# Mutating a nanobody against a Bacteroidota immunity protein

The target is an Immunity MXAN-0049 protein domain-containing protein from Bacteroidota: MNYFLTIKHKSNYPLKYGLQNKVNGSWLGVGRFVKENTDSVLIYEDAANSKVSYEDLIRQDVIETVGGGLLISERFKDLITAHFKSDVQMLSTAFTYQGILNSSYVALNVFNKVECYDLDKSAYTKHPVDNSLKFTQTVLQTTPLEEYGFEYNVVRSQEDNKIVVSELFKSLVEAAKINGVGFKK

The starting binder is a nanobody: EVQLVESGGGLVKPGGSLRLSCAASGFTLGDYFMAWFRQAPGKEREFVSAILPDGSTSYADSVKGRFTISRDNAKNSLYLQMNSLRAEDTAVYYCAARDFSKTGGYRGSFDVWGQGTLVTVSS

Here is the predicted structure of the unmutated complex.
Amino acid sequence: MNYFLTIKHKSNYPLKYGLQNKVNGSWLGVGRFVKENTDSVLIYEDAANSKVSYEDLIRQDVIETVGGGLLISERFKDLITAHFKSDVQMLSTAFTYQGILNSSYVALNVFNKVECYDLDKSAYTKHPVDNSLKFTQTVLQTTPLEEYGFEYNVVRSQEDNKIVVSELFKSLVEAAKINGVGFKK
Amino acid sequence: EVQLVESGGGLVKPGGSLRLSCAASGFTLGDYFMAWFRQAPGKEREFVSAILPDGSTSYADSVKGRFTISRDNAKNSLYLQMNSLRAEDTAVYYCAARDFSKTGGYRGSFDVWGQGTLVTVSS
């Protein structure tokens, strides 16, 4: 059984990706692997969009950003490191929010792409030239997230880059009471 | 121009060894999901082995324990060390790259392929 990973927080983005970073922030949104030799600390800045206090911000296990993907808390990082380390890339970060520096969050890069949809049950059209698919209704496959002998628990859908997770991922995240995420069929 | 070029194929006796090479140009090989496939005469192309950007590897059951995939990022090259070769390993071997940054909707998504190198295992 597989699920879409959803973000439960409102889209009042408290942080934005810094222009000084050498890593292209859009890669974190589309799931492109970041080379180890470019592993400078990624800098995020106060986006001046949000009324959330610093204390309330750092209680969040997931922070959506402008242009720099998702930041995850240290405890969410520890959960992923213990169970799903090979599925994702976690990049060091620092941010300043309301004048306060924080370096305990990491950027989560989900870079493995797997075909996730049941095409027989989904509604889509096929582009006549490049054969790409455009979905109007998506139904997830119930089979394990695996490809070429690699088993995954968190991937991007090959079809549209949505984050899709296994039942095991969902169960462990819920048991650890990780906040700010949900799971949808 | 993006290109993959295989080499190292040849004739070998059962139980022998070969090392295949795949040189990439026009892109950085270590950034991509890289794989070896093979196609025996009259059969469909089949998966042999893969290596991910993070260095994780995978093998088809028929080759586990006999074949080893590796890469050398400095030479921008992929390798397949083939040991304990059998007659059923006779095939054209292809190196392929998966481009995760291209348009969605492609199933089986390997979109850069080499021309192939022939491996013949025969007495």
């Amino acid at each position: 059984m597989n699920y879409f990973l959803t973000i439960k927080h409102k889209s009042n983005y408290p942080l934005k990706y810094g222009l000084q970073n050498k890593v292209n922030g859009s890669w974190l949104g589309v799931g492109r692997f970041v080379k180890e030799n470019t592993d400078s600390v990624l800098i995020y800045e106060d986006a001046a969009n949000s009324k959330v206090s610093y204390e309330d911000l750092i209680r969040q296990d997931v922070i959506e950003t402008v242009g720099g993907g998702l930041l995850i808390s240290e405890r969410f990082k520890d959960l992923i490191t213990a169970h799903f380390k090979s599925d994702v890339q976690m990049l060091s970060t620092a941010f300043t929010y309301q004048g306060i520096l924080n370096s305990s969050y990491v950027a989560l890069n989900v870079f493995n792409k797997v075909e996730c949809y049941d095409l027989d049950k989904s509604a889509y059209t096929k582009h006549p030239v490049d054969n790409s698919l455009k979905f109007t209704q998506t139904v997830l496959q119930t089979t394990p997230l695996e490809e070429y002998g690699f088993e995954y628990n968190v991937v991007r859908s090959q079809e549209d880059n949505k984050i899709v997770v296994s039942e095991l991922f969902k169960s462990l995240v819920e048991a650890a009471k990780i906040n700010g995420v949900g799971f949808k069929k | 121009e993006v290109q993959l070029v295989e080499s190292g194929g040849g004739l070998v006796k059962p139980g022998g060894s070969l090392r295949l090479s795949c040189a990439a140009s026009g892109f950085t090989l270590g950034d991509y999901f890289m794989a070896w496939f093979r196609q025996a005469p009259g059969k469909e192309r089949e998966f042999v082995s893969a290596i991910l950007p993070d260095g994780s590897t995978s093998y088809a059951d028929s080759v586990k324990g006999r074949f080893t995939i590796s890469r050398d990022n400095a030479k921008n090259s992929l390798y397949l060390q083939m040991n304990s070769l059998r007659a059923e390993d006779t095939a054209v071997y292809y190196c392929a790259a998966r481009d995760f940054s291209k348009t969605g909707g492609y199933r089986g998504s390997f979109d850069v392929w080499g021309q192939g190198t022939l491996v013949t295992v025969s007495s």

Residues are numbered sequentially along each chain, without an antibody numbering scheme. On one side of the site, a target loop presents Tyr148 and Phe150 to the nanobody's framework and binding loops (CDRs). On the other, CDR3 meets the target's charged Lys113, Glu115 and Glu147. All structures and binding effects here are computed, and none has been tested experimentally.

1. Given L52Q, the design is expected to bind better than the start. Leu52 in CDR2 rests against target Phe150. Glutamine keeps that contact and adds a hydrogen bond to target Tyr152, so a polar tip seems to suit the edge of this aromatic patch. The mutation carries forward.

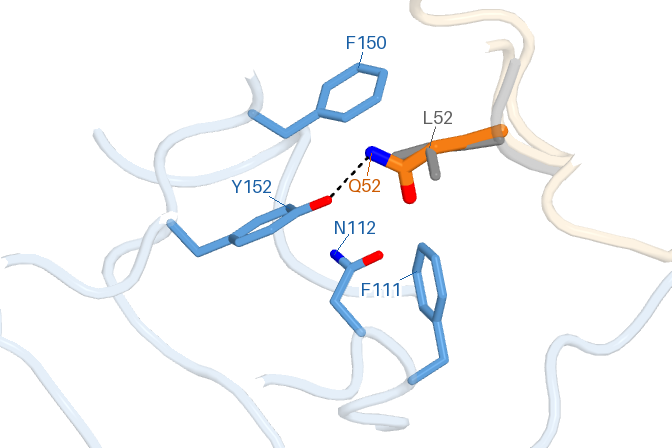
L52Q near target Phe150 and Tyr152, with the old side chain gray, the new one orange and target residues blue. Only one of the repeated predictions is pictured each time, with dashes for its possible hydrogen bonds; the text follows the consensus of the predictions, so the two can differ.

2. With D54N/S56R/G104R, predicted binding improves. In CDR2, Asn54 keeps its contact with target Phe33, adds Phe111 and hydrogen-bonds to the Ser86 backbone. Where Ser56 only grazes target Phe150, Arg56 lies against it, forms a salt bridge with Asp87 and bonds to the Glu151 backbone. In CDR3, Arg104 pairs with target Asp130. Added positive charge plausibly suits these acidic surroundings, though no single mutation can take the credit. All three carry forward.

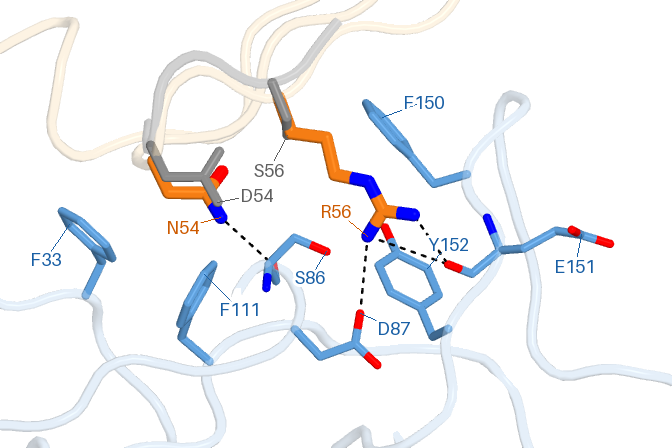
D54N and S56R near target Phe33, Ser86, Asp87 and Phe150.

3. The binding outlook for R98H/Y106W/R107Y is likely negative. In CDR3, Trp106 gains contacts with target Ser132 and Gln158, and Tyr107 settles against target Glu115. However, the shorter, mostly neutral His98 loses arginine's salt bridge to target Glu147, which may outweigh those gains.

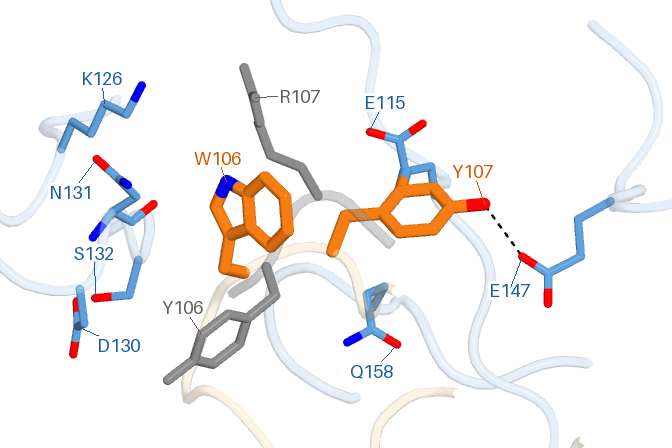
Y106W and R107Y near target Glu115, Ser132 and Gln158.

4. F100G: a better binder, by prediction. This CDR3 position gives up its ring contact with target Lys113 but keeps its backbone hydrogen bond there. Meanwhile, binder Arg98 and Arg107 gain bonds to the target backbone at Lys113 and Tyr117, respectively. A small, flexible residue may let the loop seat better. This becomes the best design so far.

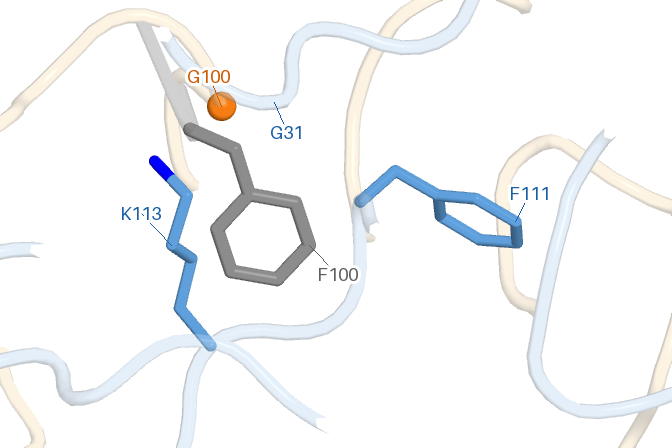
F100G near target Gly31, Phe111 and Lys113.

5. Given P53N, binding is expected to fall short of the best design so far. Either CDR2 residue touches target Phe33, but the salt bridge from binder Asp31 to target Arg32 disappears. Proline's rigidity may help position the neighboring loops.

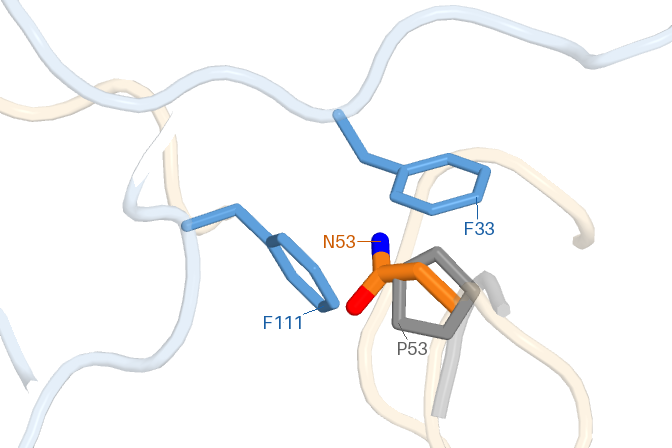
P53N near target Phe33 and Phe111.

6. With R56G, modeled binding weakens sharply. Glycine loses the salt bridge to target Asp87, the bond to the Glu151 backbone and the close fit against Ser86 and Phe150. As the only mutation, it points to the arginine side chain as a CDR2 anchor.

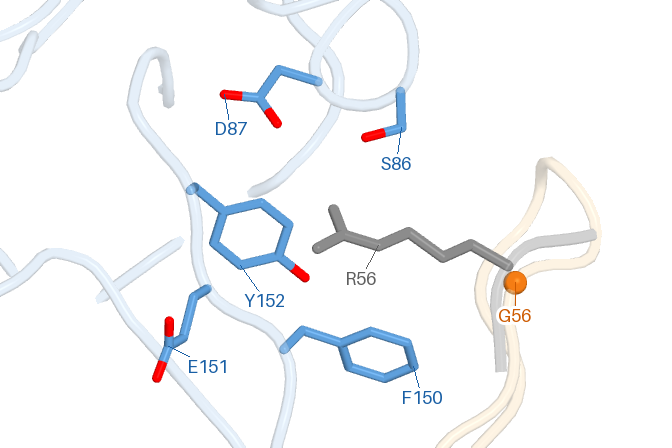
R56G near target Ser86, Asp87, Phe150 and Glu151.

7. For R56K/R107Y/F110M, the predicted binding outlook is strongly negative. Lys56 retains the charge and touches target Phe150, yet misses Asp87 and Glu151. Tyr107 keeps much of arginine's packing but cannot form its salt bridges to target Glu115 and Glu159. Met110, also in CDR3, scarcely reaches target Tyr148, and the loop loses backbone hydrogen bonds. Any of these losses could contribute.

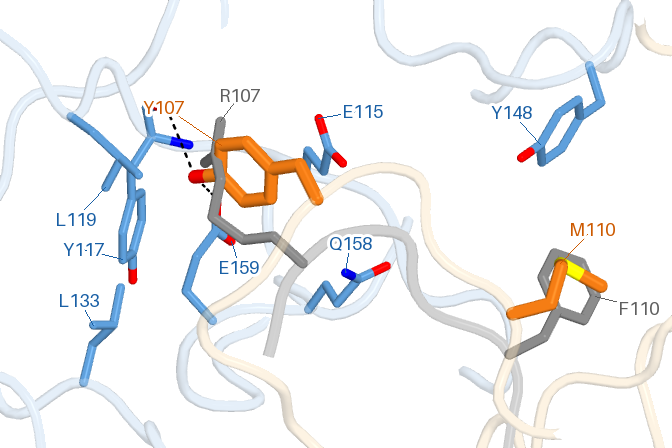
R107Y and F110M near target Glu115, Tyr148 and Glu159.

8. T57W/G100D/R104S: a worse binder in the model. Trp57 in CDR2 only skims target Phe150, as threonine does. Asp100 adds contact with target Lys113, position 104 stays peripheral, and binder Asn54 loses its bond to target Ser86. The shift toward negative charge may be unwelcome at a largely acidic site.

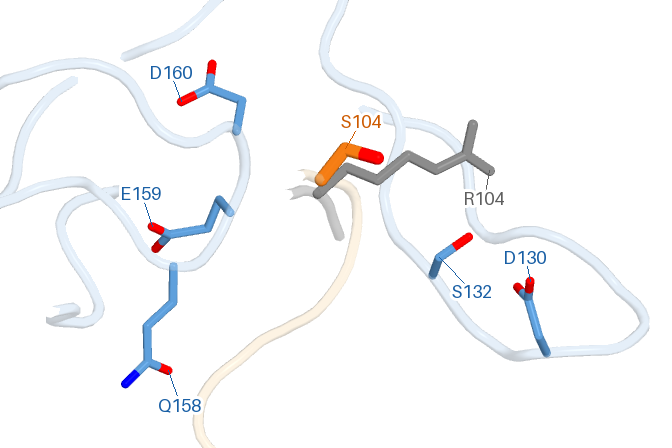
R104S near target Asp130, Gln158, Glu159 and Asp160.

9. Given R56H, the design is expected to bind less well than the best design so far. Histidine still leans on target Ser86 but gives up Asp87, Phe150 and Glu151. It probably lacks the reach and charge to span them.

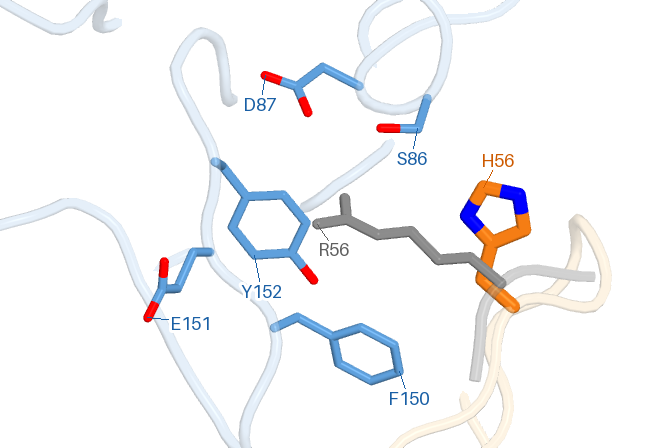
R56H near target Ser86, Asp87 and Phe150.

10. With G30I/F33Q/R98H, predicted binding drops steeply. In CDR1, Ile30 gains a contact with target Lys35, but Gln33 has little hold on Tyr148 and Phe150, the target rings that phenylalanine sits against. His98 trades its links to target Lys113 and Glu147 for a hydrogen bond to Gln158. Lost aromatic packing and lost charge pairing are both plausible causes.

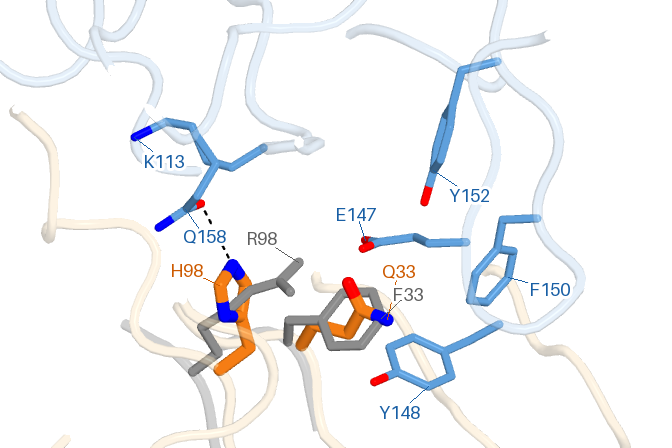
F33Q and R98H near target Lys113, Glu147, Tyr148 and Phe150.

11. The binding outlook for R104S alone is likely negative. Both side chains merely brush the target around Gln158 and Glu159, so direct contacts explain little. Arginine may offer longer-range attraction to this acidic stretch, or help arrange CDR3: without it, binder Thr103 and Arg107 lose packing against target Val30 and Glu159, respectively.

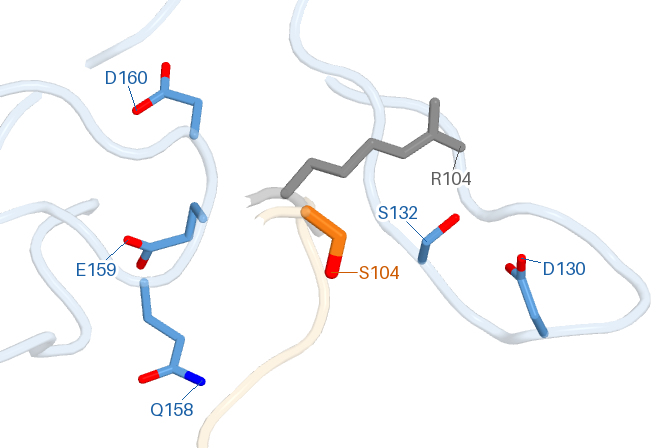
R104S near target Gln158, Glu159 and Asp160.

12. S101T: no clear change in predicted binding. Both small side chains sit against target Arg32, which apparently leaves room for an extra methyl group. Elsewhere in CDR3, Thr103 gains a backbone bond to target Asn161 and Arg104 a salt bridge to target Asp130, without evident benefit. Ser101 stays.

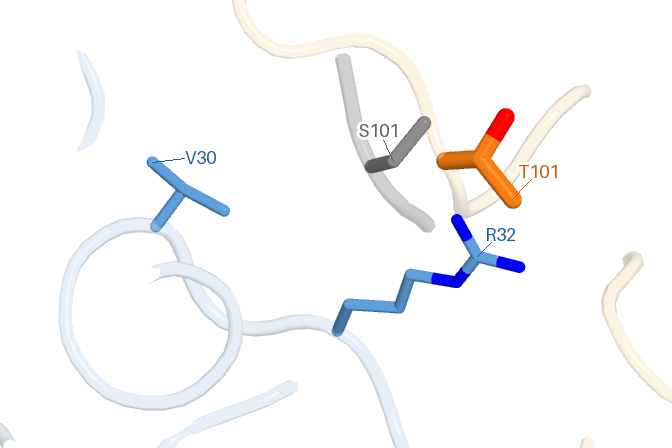
S101T near target Val30 and Arg32.

13. Given G105R, binding is expected to roughly equal the best design so far. Gly105 in CDR3 makes backbone hydrogen bonds with target Leu133 and Glu159, whereas arginine only hovers near Asp130 and Ser132. The contacts do not explain why that loss is tolerated. Glycine is retained.

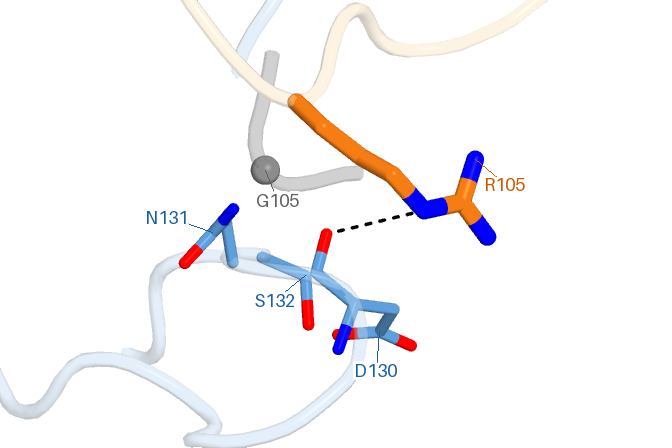
G105R near target Asp130, Asn131 and Ser132, with the old binder laid onto the new pose.

14. With R56G/S101Y/F110L, computed binding weakens greatly. Tyr101 adds a hydrogen bond to target Arg32, but Gly56 abandons the network around target Asp87, and Leu110 hardly meets target Tyr148. R56G alone already brings a large predicted loss, so the effects of the other two remain unclear.

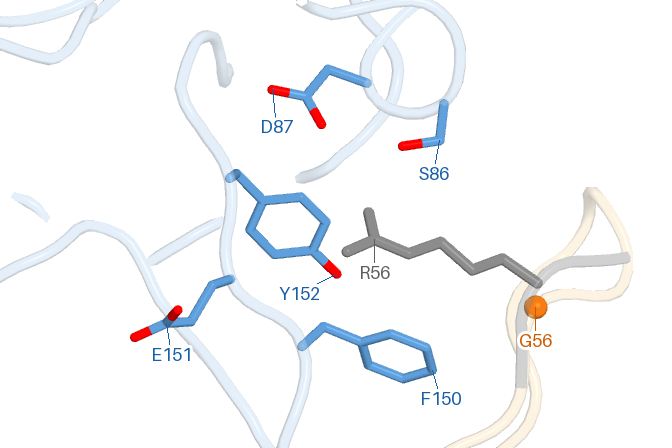
R56G near target Asp87, Phe150 and Glu151.

15. For F33V, the modeled binding outlook is strongly negative. The binder's Phe33 lies against target Tyr148 and Phe150, while valine makes no lasting target contact, and some CDR3 contacts vanish too. Hydrophobic character alone seems insufficient without the ring's reach and flat face.

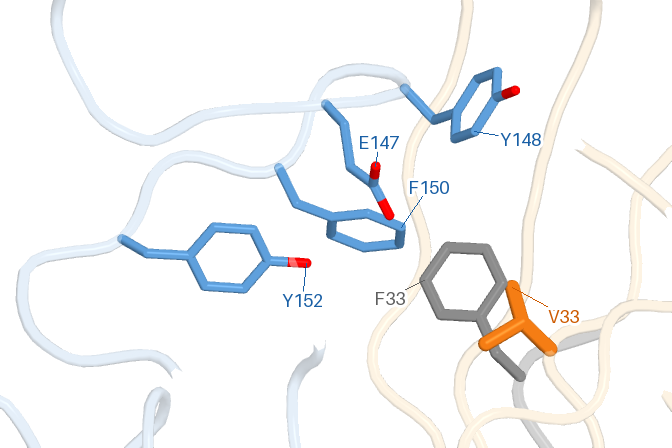
F33V near target Tyr148 and Phe150.

16. Y106R: about the same predicted binding. Tyr106 in CDR3 rests on target Gln158, and arginine instead bonds to that residue through its own backbone. The ring appears dispensable, but the mutation offers no clear gain and is not kept.

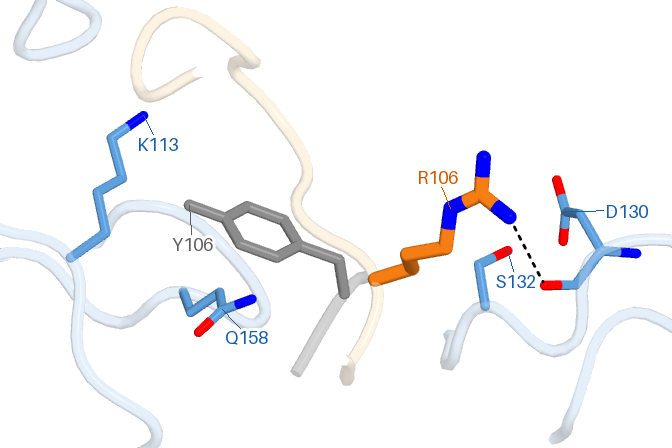
Y106R near target Asp130, Ser132 and Gln158.

The best overall is design 4, which carries L52Q/D54N/S56R/F100G/G104R: EVQLVESGGGLVKPGGSLRLSCAASGFTLGDYFMAWFRQAPGKEREFVSAIQPNGRTSYADSVKGRFTISRDNAKNSLYLQMNSLRAEDTAVYYCAARDGSKTRGYRGSFDVWGQGTLVTVSS

It is predicted to bind far better than the start, with moderate confidence in the modeled interface.

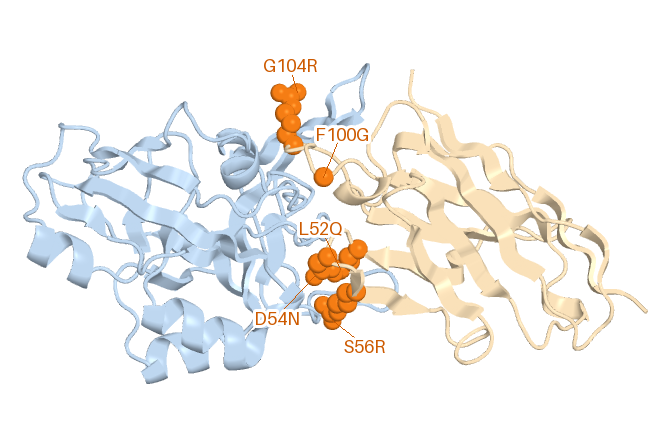
The final complex, with the target pale blue, the binder pale orange and side chains that differ from the start as orange spheres.

For this target, the predictions favor aromatic cover over its Tyr148 and Phe150. Binder Phe33 has the clearest support. Binder Phe37, Phe47 and Phe110 also surround Tyr148, though none is tested alone. Beside that patch, the models prefer a CDR2 with a hydrogen-bonding Gln52, a rigid Pro53 and especially Arg56, which reaches target Asp87 and the Glu151 backbone. The binder's Asn54 fits here too, but its own contribution is not isolated.

In CDR3, the predictions favor glycine over phenylalanine at 100 and arginine over serine at 104. Arg98 and Arg107 pair with target glutamates and look worth keeping, although that evidence comes from combined mutations. Binder positions 101, 105 and 106 tolerate the single substitutions tried. The changes to avoid, by prediction, are shrinking the binder's Phe33, replacing Arg56 or Pro53, and removing positive charge that faces the target's acidic residues.